Q: Which feature of this target should a binder designer notice first?

A: A tryptophan, set among strands and loops that also offer charged residues and serines. The target is a DUF4377 domain-containing protein from Dysgonomonas, and the binder is a nanobody. Nothing here has been tested at the bench: the structures and the effects on binding alike are a structure prediction model's output.

Target sequence: MHKSILALLGIILFLGSCTNNKNVERLTVASDYGACVGVVPQKCLWIKAEGSDQWEFWYSDIEGFNYEPGYEYVLEVKRESVALPAADQSSIKYVLEKVISKTRKQSEGLPM
Starting binder sequence: EVQLVESGGGLVQAGGSLRLSCVASGITISSYELAWYRQPPGNERDWVATISRFLTDYADSVKGRFTVSRDNAKNTLYLQMNSLEPEDTATYYCWDGVKKIWGQGTLVTVSS

Backbone model:
């Protein structure tokens, strides 16, 4: 006895999992700030983007993220377009979606 | 001194293509956030496209027609504009999100 209905239900579940947010990214945040230079000298988060093995400076705010030095984080961050950015404003806003992990450790390989 | 210099603008027929360049001097262009904006005659400066290490994104009006890219060896940001329409007529500016500086712009005129 064949149950074609079970195959349809399986397909529906897979379709749900395949429709993912292209505007959500997983970022690793290092346990300490870096000294960076934007418009002026400032502190920047060190970030690894998903799929990268290199730490890079992060110059934006992440809305809703309360960073605490001494912890390495893995975050899911949503990118939102700013509908009508001012001429001197970033076109992208970053919003914390989820803290995947917060681990008390010293991050390895931070650049000098 | 730090400068961004756009080039590649000009007069083009509707349906045509142009490639804009933005050459940075006095800095290495940021891998963080680089963007193209445009200002149609008599209007405000509008966001067009953004490239960062994490994402590329486009205004809805240019998706599928414009492509932003960069060449780190040449310290240059590009905007490939295909299937140009008269409403694409504007002065195009590049913007660096780390230093928050603008180029002087390059004029694109699309005739029908």
């Amino acid at each position: 006895m064949h149950k074609s209905i079970l195959a349809l239900l399986g397909i529906i579940l897979f379709l749900g999992s395949c429709t993912n947010n292209k505007n959500v990214e997983r970022l690793t945040v290092a346990s300490d700030y870096g000294a960076c230079v934007g418009v002026v000298p400032q502190k920047c988060l060190w970030i690894k983007a998903e799929g990268s093995d290199q730490w890079e400076f992060w110059y934006s705010d992440i809305e809703g993220f309360n960073y605490e030095p001494g912890y390495e984080y893995v975050l899911e961050v949503k990118r939102e377009s700013v509908a009508l950015p001012a001429a001197d404003q970033s076109s992208i806003k970053y919003v914390l979606e989820k803290v995947i992990s917060k681990t008390r450790k010293q991050s390895e390989g931070l650049p000098m | 001194e730090v400068q961004l210099v756009e080039s590649g603008g000009g007069l083009v027929q509707a349906g045509g293509s142009l490639r804009l360049s933005c050459v940075a001097s006095g800095i290495t262009i940021s891998s963080y956030e680089l963007a193209w904006y445009r200002q149609p005659p008599g209007n405000e400066r509008d966001w067009v496209a953004t490239i960062s290490r994490f994402l590329t994104d486009y205004a809805d009006s240019v998706k599928g027609r414009f492509t932003v890219s960069r060449d780190n060896a040449k310290n240059t940001l590009y905007l490939q504009m295909n299937s140009l329409e008269p409403e694409d007529t504007a002065t195009y500016y590049c913007w660096d999100g780390v230093k928050k500086i603008w180029g002087q712009g390059t004029l694109v005129t699309v005739s029908s």

Numbering runs sequentially along each chain, so it doesn't follow antibody schemes. The tryptophan is the target's W58. In the starting model, the binder's Y32 (CDR1) and F54 (CDR2) pack against it. Nearby, binder R53 pairs with target E56, and binder D57 with target R79. CDR3 runs along the target's G38 and V39.

## Trial 1: L55R

Q: Binder L55, in CDR2, packs on the target's E25 and R79. What happens when the substitution L55R puts a positive charge there?

A: The variant is predicted to bind worse, so the working design is unchanged. The model gives no trustworthy placement for R55, hence no new contacts to read. A likely reason is repulsion between the new arginine and the target's own R79.

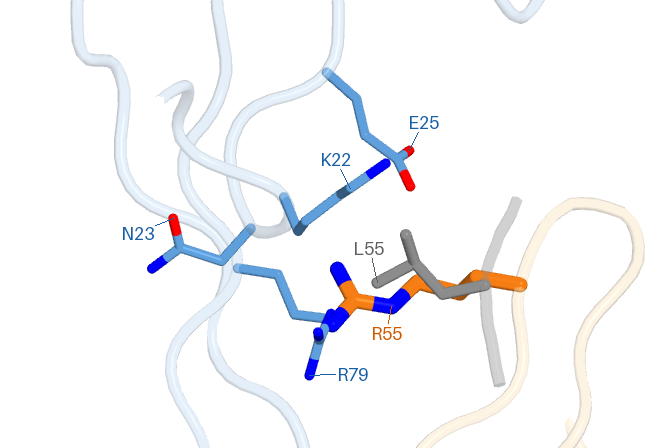
L55R laid onto the earlier design's pose, with the old side chain gray, the new one orange and target residues K22, N23, E25 and R79 blue. The close-ups each come from a single predicted structure, whose polar contacts are dashed; a bond that most other predictions lack is treated as absent in the text.

## Trial 2: L55F

Q: The same binder leucine, touching target E25 and R79, now becomes an aromatic residue through L55F. Does a ring suit this spot?

A: This variant is a better predicted binder and becomes the working design. F55 packs on the target's R79, I92 and Y94, giving up E25. Binder E33 also gains a hydrogen bond to target Y94, while binder W102 loses its packing on A87. The larger, nonpolar ring probably covers more of this patch than leucine did.

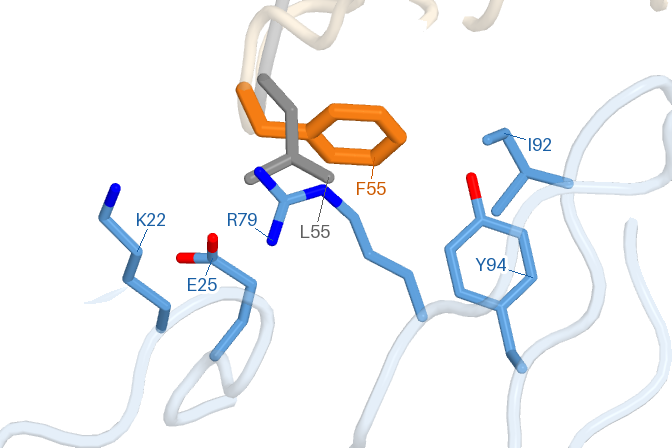
L55F in CDR2, beside target residues K22, E25, R79, I92 and Y94.

## Trial 3: I29L + K99Y

Q: Binder I29 (CDR1) has no steady target contact, while K99 (CDR3) hydrogen-bonds to the backbone of target G38. What do I29L and K99Y do together?

A: The predicted effect is neutral, and the working design stays. L29 still touches nothing steadily, and Y99 only grazes G38 and V39. Binder E33 and Y37 pick up contacts with the target's loops, while E33 loses Y94 and W47 loses its packing on S91. These gains and losses may offset one another.

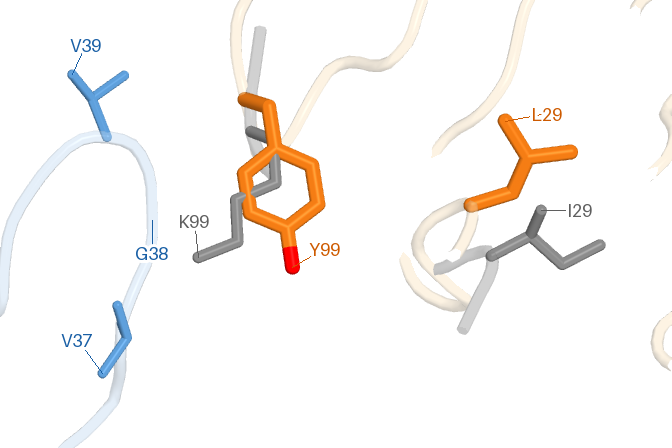
K99Y and I29L, with target residues V37, G38 and V39.

## Trial 4: K99N

Q: In the working design, binder K99 hydrogen-bonds to the backbone of target G38. Can the shorter, uncharged asparagine of K99N stand in?

A: K99N is predicted to be very harmful, and it is not kept. The model finds no dependable pose for N99. Losing the hydrogen bond is not a full explanation, since Y99 lost it too without a predicted penalty. Asparagine is shorter than either lysine or tyrosine, so reach may matter here.

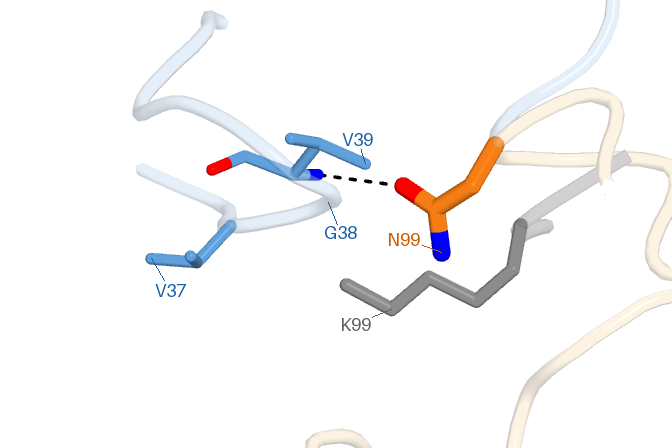
K99N in CDR3, near target residues V37, G38 and V39.

## Trial 5: V98K

Q: Binder V98 (CDR3) packs on the target's G38 and Y59, and its backbone hydrogen-bonds with the backbone of V39. What if V98K makes the side chain long and charged?

A: The variant is a far poorer predicted binder, so the working design stands. K98 has no reliable placement. Lysine could still offer a backbone hydrogen bond, so the likelier trouble is a charge where a compact nonpolar side chain had packed.

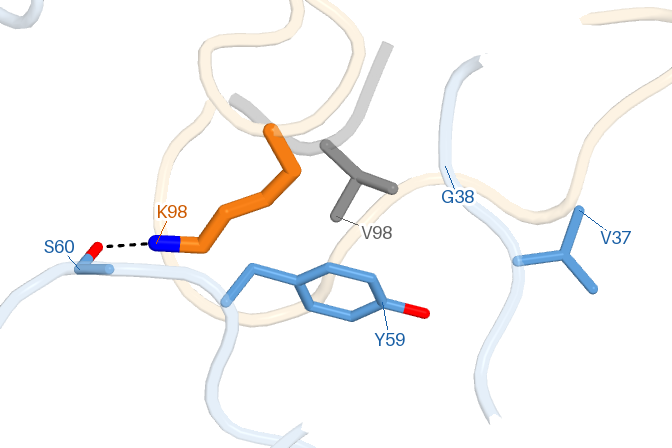
V98K in CDR3, with target residues V37, G38, Y59 and S60.

## Trial 6: Y32S + D57S

Q: Binder Y32 packs on target W58 and Y59 and hydrogen-bonds to S60 and to the backbone of Y59 and S60. Binder D57 (CDR2) forms a salt bridge with target R79. What follows when Y32S and D57S shrink both?

A: The predicted effect is strongly negative, and neither substitution is carried forward. No confident contacts remain at either position. The pair removes an aromatic ring and a negative charge, both plausible losses, but this trial can't divide the blame.

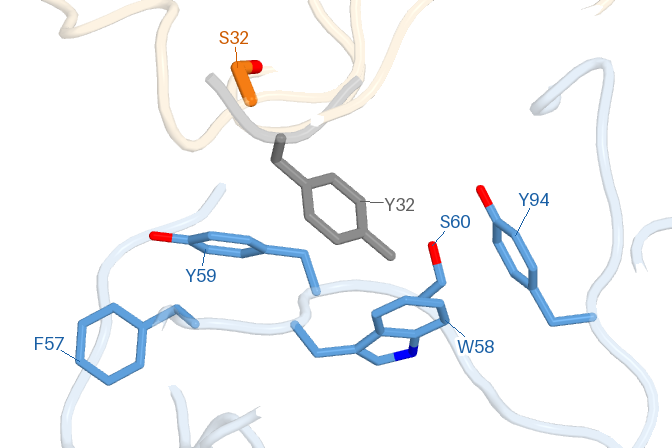
Y32S in CDR1, facing target residues F57, W58, Y59, S60 and Y94.

## Trial 7: D57E + G97Y

Q: Binder D57 has its salt bridge with target R79, while G97 (CDR3) touches nothing steadily. What do D57E and G97Y bring as a pair?

A: Together they are predicted to bind better, and both enter the working design. E57 keeps the salt bridge, and Y97 packs on target Y59, Q89 and S90. Binder E33 now packs on S90 but loses Y94, Y37 loses a hydrogen bond to the backbone of S91, and W95 no longer packs on S90. The new aromatic surface may help, though the two substitutions are not separated.

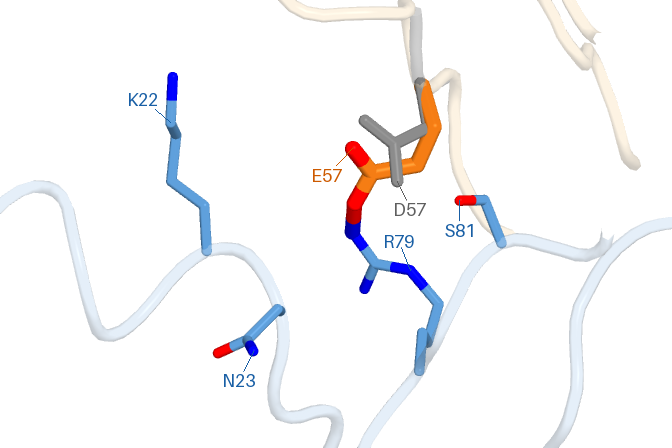
D57E in CDR2, near target residues K22, N23, R79 and S81.

## Trial 8: E33T

Q: Binder E33 (CDR1) packs on target S90 and hydrogen-bonds to S90, S91 and the backbone of S91. Is the small, neutral threonine of E33T enough?

A: E33T is predicted to bind far worse, leaving the working design as it was. The model can't place T33 with confidence. Threonine is shorter and lacks the carboxylate, so it probably can't replace glutamate's set of hydrogen bonds.

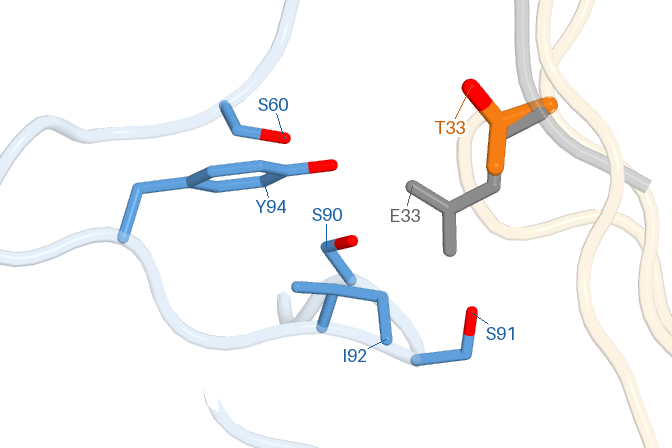
E33T laid onto the earlier design's pose, with target residues S60, S90, S91, I92 and Y94.

## Trial 9: F55K + Y97Q

Q: Binder F55 packs on target R79, I92 and Y94, and binder Y97 on Y59, Q89 and S90. What if F55K and Y97Q replace both rings with polar side chains?

A: This is a much poorer predicted binder, and the working design remains. Neither new residue has a dependable pose. Two aromatic surfaces vanish and a positive charge arrives near R79; either could contribute, and the trial doesn't say which dominates.

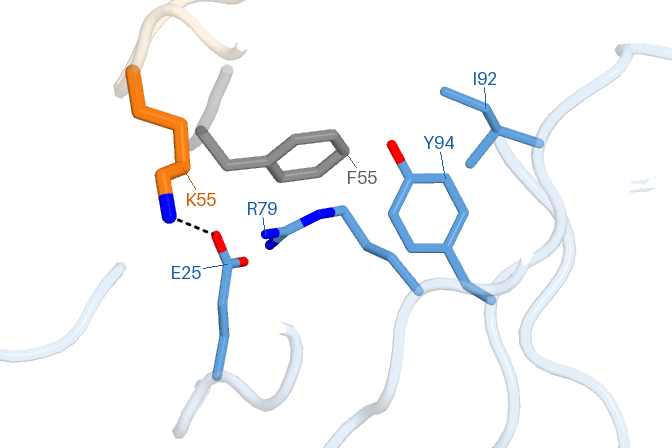
F55K in CDR2, with target residues E25, R79, I92 and Y94.

## Trial 10: Y97Q + K99H

Q: Still in CDR3, binder Y97 packs on target Y59, Q89 and S90, and K99 hydrogen-bonds to the backbone of G38. How do Y97Q and K99H fare?

A: The pair is predicted to be severely harmful and is dropped. No contacts can be read with confidence for Q97 or H99. Lost aromatic packing at 97 and shorter reach at 99 are both possible causes, but they remain entangled.

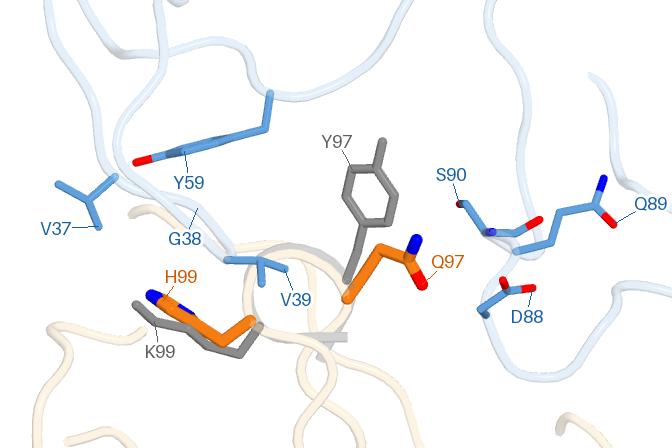
Y97Q and K99H, with target residues V37, G38, V39, Y59, D88, Q89 and S90.

## Trial 11: E33Q + Y97Q

Q: Binder E33 hydrogen-bonds to target S90 and S91, including the backbone of S91, and Y97 packs on Y59, Q89 and S90. Does near-identical size at 33 help when E33Q comes with Y97Q?

A: The predicted effect is again strongly negative, with no change to the working design. Neither glutamine settles into a trusted position. Glutamine lacks glutamate's charge and tyrosine's ring, but how much each loss matters is unresolved.

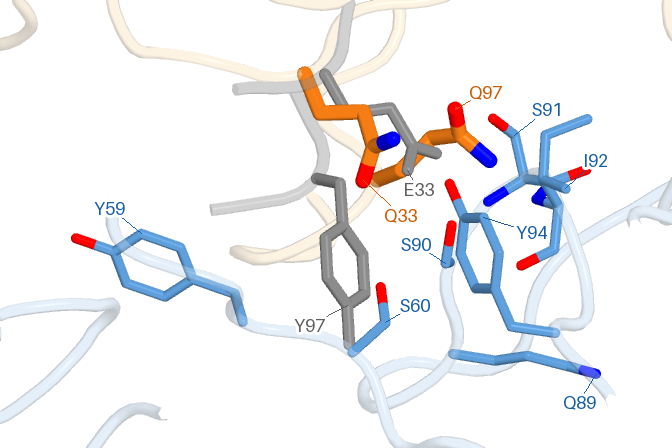
E33Q and Y97Q laid onto the earlier design's pose, with target residues Y59, S60, Q89, S90, S91, I92 and Y94.

## Trial 12: R53K + F55Y

Q: Binder R53 (CDR2) packs on target E56 and forms a salt bridge with it, while F55 packs on R79, I92 and Y94. What do the conservative R53K and F55Y change?

A: Almost nothing: the pair is predicted to be harmless, and the working design is retained. K53 keeps the packing and the salt bridge, and Y55 keeps its packing while adding a hydrogen bond to target Y94. Preserved charge and aromaticity probably explain the even result.

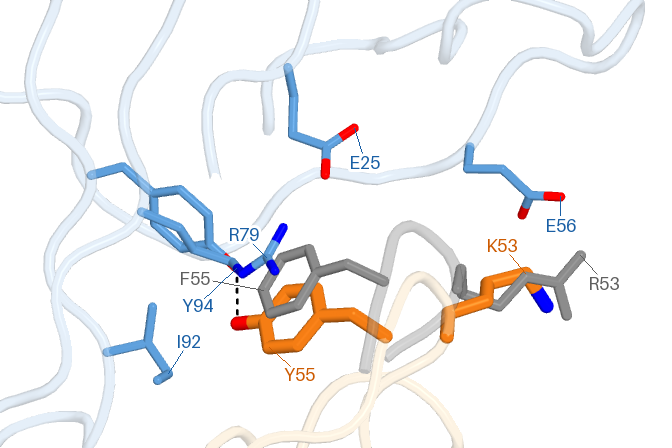
F55Y and R53K, with target residues E25, E56, R79, I92 and Y94.

## Trial 13: Y97I

Q: Binder Y97 packs on target Y59, Q89 and S90. Can Y97I, alone this time, do the job with a greasy but non-aromatic side chain?

A: Y97I is a far poorer predicted binder, so tyrosine stays. I97 has no pose worth trusting. Isoleucine lacks both the ring and the hydroxyl, which suggests that greasiness alone is not enough here.

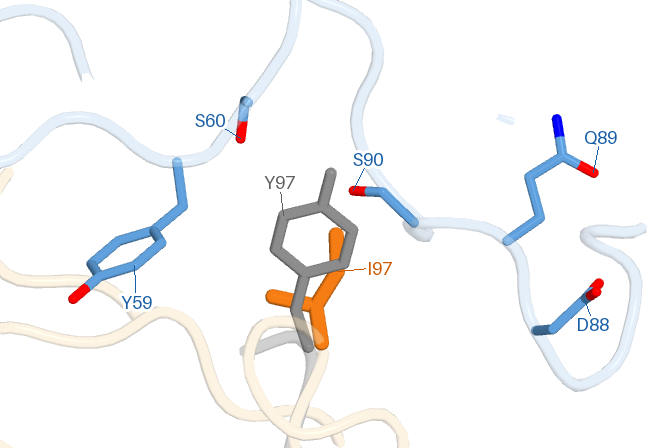
Y97I in CDR3, with target residues Y59, S60, D88, Q89 and S90.

## Trial 14: W95Q + K99T

Q: Binder W95 (CDR3) makes only slight contact with target Q89, and K99 hydrogen-bonds to the backbone of G38. What do W95Q and K99T do?

A: The variant is predicted to bind far worse, and the working design holds. Neither replacement is confidently placed. Threonine's short reach may hurt at 99, but W95's slight contact does not explain its share, if it has one.

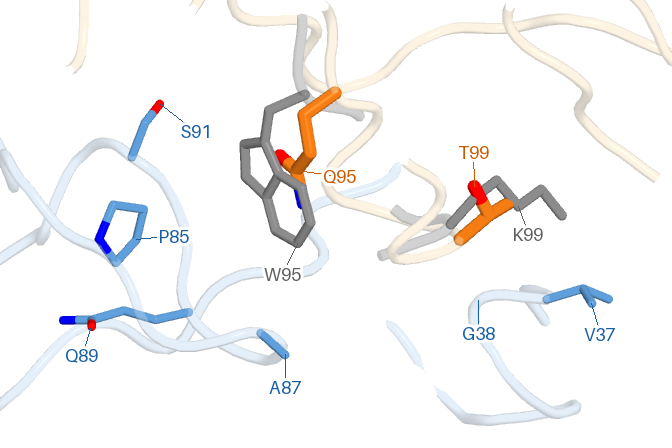
W95Q and K99T, with target residues V37, G38, P85, A87, Q89 and S91.

## Trial 15: Y32I + W95F

Q: Binder Y32 packs on target W58 and Y59 and hydrogen-bonds to S60, while W95 lightly touches Q89. What happens with Y32I and W95F?

A: The pair is predicted to be highly detrimental, and neither substitution is adopted. The model offers no firm contacts for I32 or F95. Loss of the ring and hydroxyl at 32 is a reasonable suspect, though W95F can't be cleared.

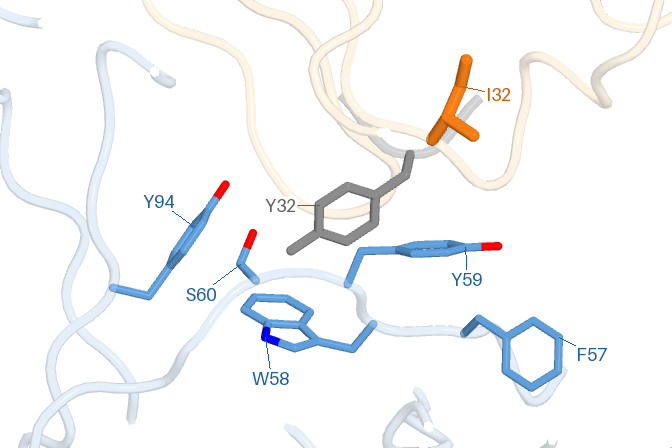
Y32I in CDR1, with target residues F57, W58, Y59, S60 and Y94.

## Trial 16: Y97H

Q: Binder Y97 still packs on target Y59, Q89 and S90. Will Y97H, which keeps a ring but a smaller and more polar one, suffice?

A: The predicted effect is strongly negative, so Y97 remains in the working design. H97 gets no reliable pose. The smaller ring probably covers less of the target.

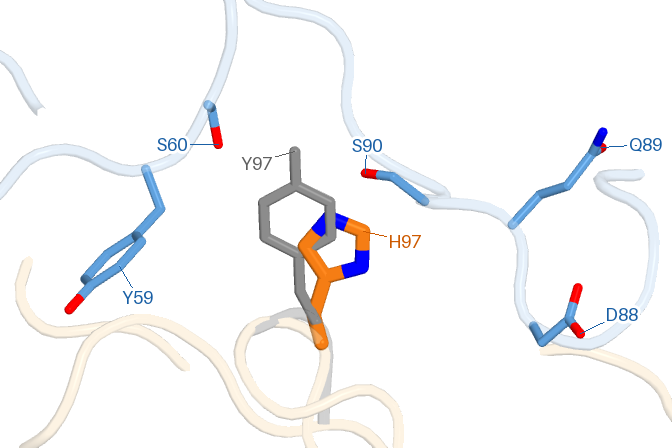
Y97H in CDR3, with target residues Y59, S60, D88, Q89 and S90.

## Trial 17: Y32A

Q: Binder Y32 packs on target W58 and Y59 and hydrogen-bonds to S60. What does Y32A, made alone, reveal about that side chain?

A: Y32A is predicted to bind far worse, and the working design is kept. No trusted contacts remain at A32. Alanine has neither ring nor hydroxyl, so it likely leaves the target's aromatic pair without a partner.

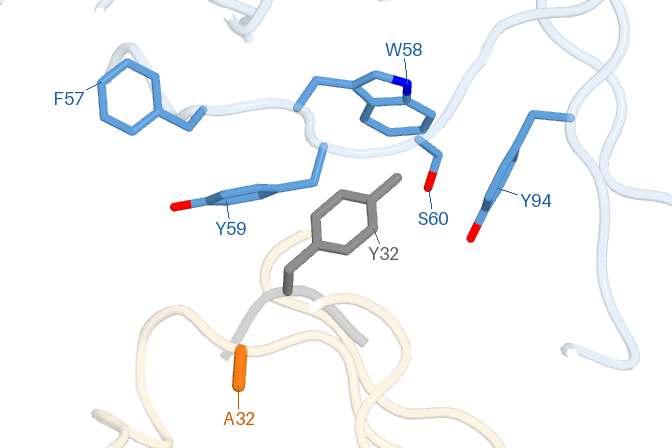
Y32A in CDR1, with target residues F57, W58, Y59, S60 and Y94.

## Trial 18: R53W

Q: Binder R53 packs on target E56 and forms a salt bridge with it. What if R53W trades that charge for a large aromatic surface?

A: R53W is a far better predicted binder and joins the working design. W53 packs on target K48, A49 and E56. Elsewhere, binder F54 gains packing on E25, and W102 gains a hydrogen bond to the backbone of A87. The broader contact probably outweighs the lost salt bridge.

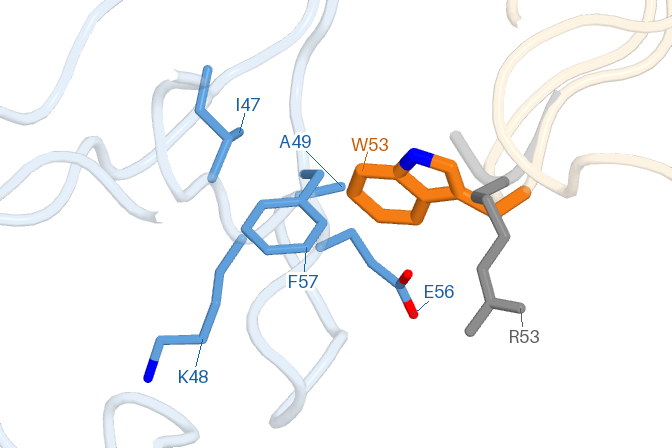
R53W in CDR2, with target residues I47, K48, A49, E56 and F57.

## Trial 19: F54L + K99N

Q: Binder F54 (CDR2) packs on target E25, L27, A49 and W58, and K99 now only brushes V37, G38 and V39. What do F54L and K99N do together?

A: The pair is predicted to be very harmful and is not kept. Neither residue has a confident placement. K99N was already damaging alone in an earlier working design, so it may account for much of this; the effect of F54L stays open.

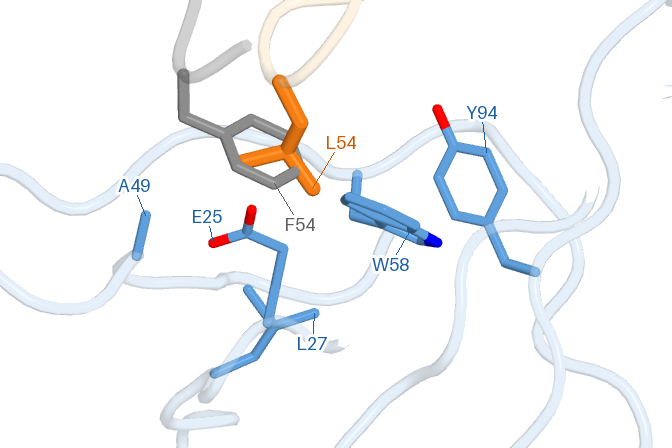
F54L in CDR2, with target residues E25, L27, A49, W58 and Y94.

## The resulting design

Q: Which design ends up on top?

A: The best is the working design from trial 18, carrying L55F, D57E, G97Y and R53W. It is predicted to bind far better than the start.

Final binder sequence: EVQLVESGGGLVQAGGSLRLSCVASGITISSYELAWYRQPPGNERDWVATISWFFTEYADSVKGRFTVSRDNAKNTLYLQMNSLEPEDTATYYCWDYVKKIWGQGTLVTVSS

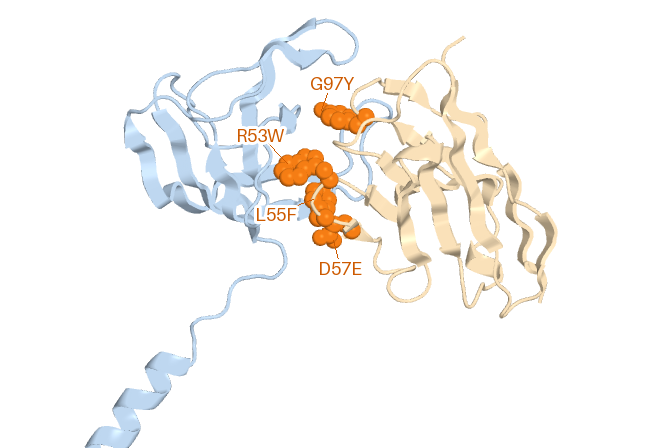
The whole final complex, target pale blue and binder pale orange, with side chains that differ from the start as orange spheres.

Q: What does this target want from a binder?

A: The predictions favor aromatic side chains across much of the interface. Tyrosine at binder 32 suits the target's W58, Y59 and S60; alanine alone fails there, and serine and isoleucine fail in pairs. At 53, tryptophan is favored over arginine for covering K48, A49 and E56. At 55, phenylalanine suits R79, I92 and Y94, tyrosine looks tolerable, and positive charge is best avoided. Once tyrosine occupies 97, isoleucine and histidine are poor replacements; glutamine was tried only in pairs.

Charge and fit matter too. Glutamate at 33 serves S90 and S91 better than threonine, while the verdict on glutamine is clouded by its partner. An acid at 57 keeps the salt bridge with R79, though the benefit of glutamate over aspartate is untested alone. Position 98 favors compact valine over lysine. At 99, lysine is the safe choice and asparagine one to avoid; tyrosine passed alongside I29L. F54 and W95 are worth keeping as a precaution, since neither was changed alone.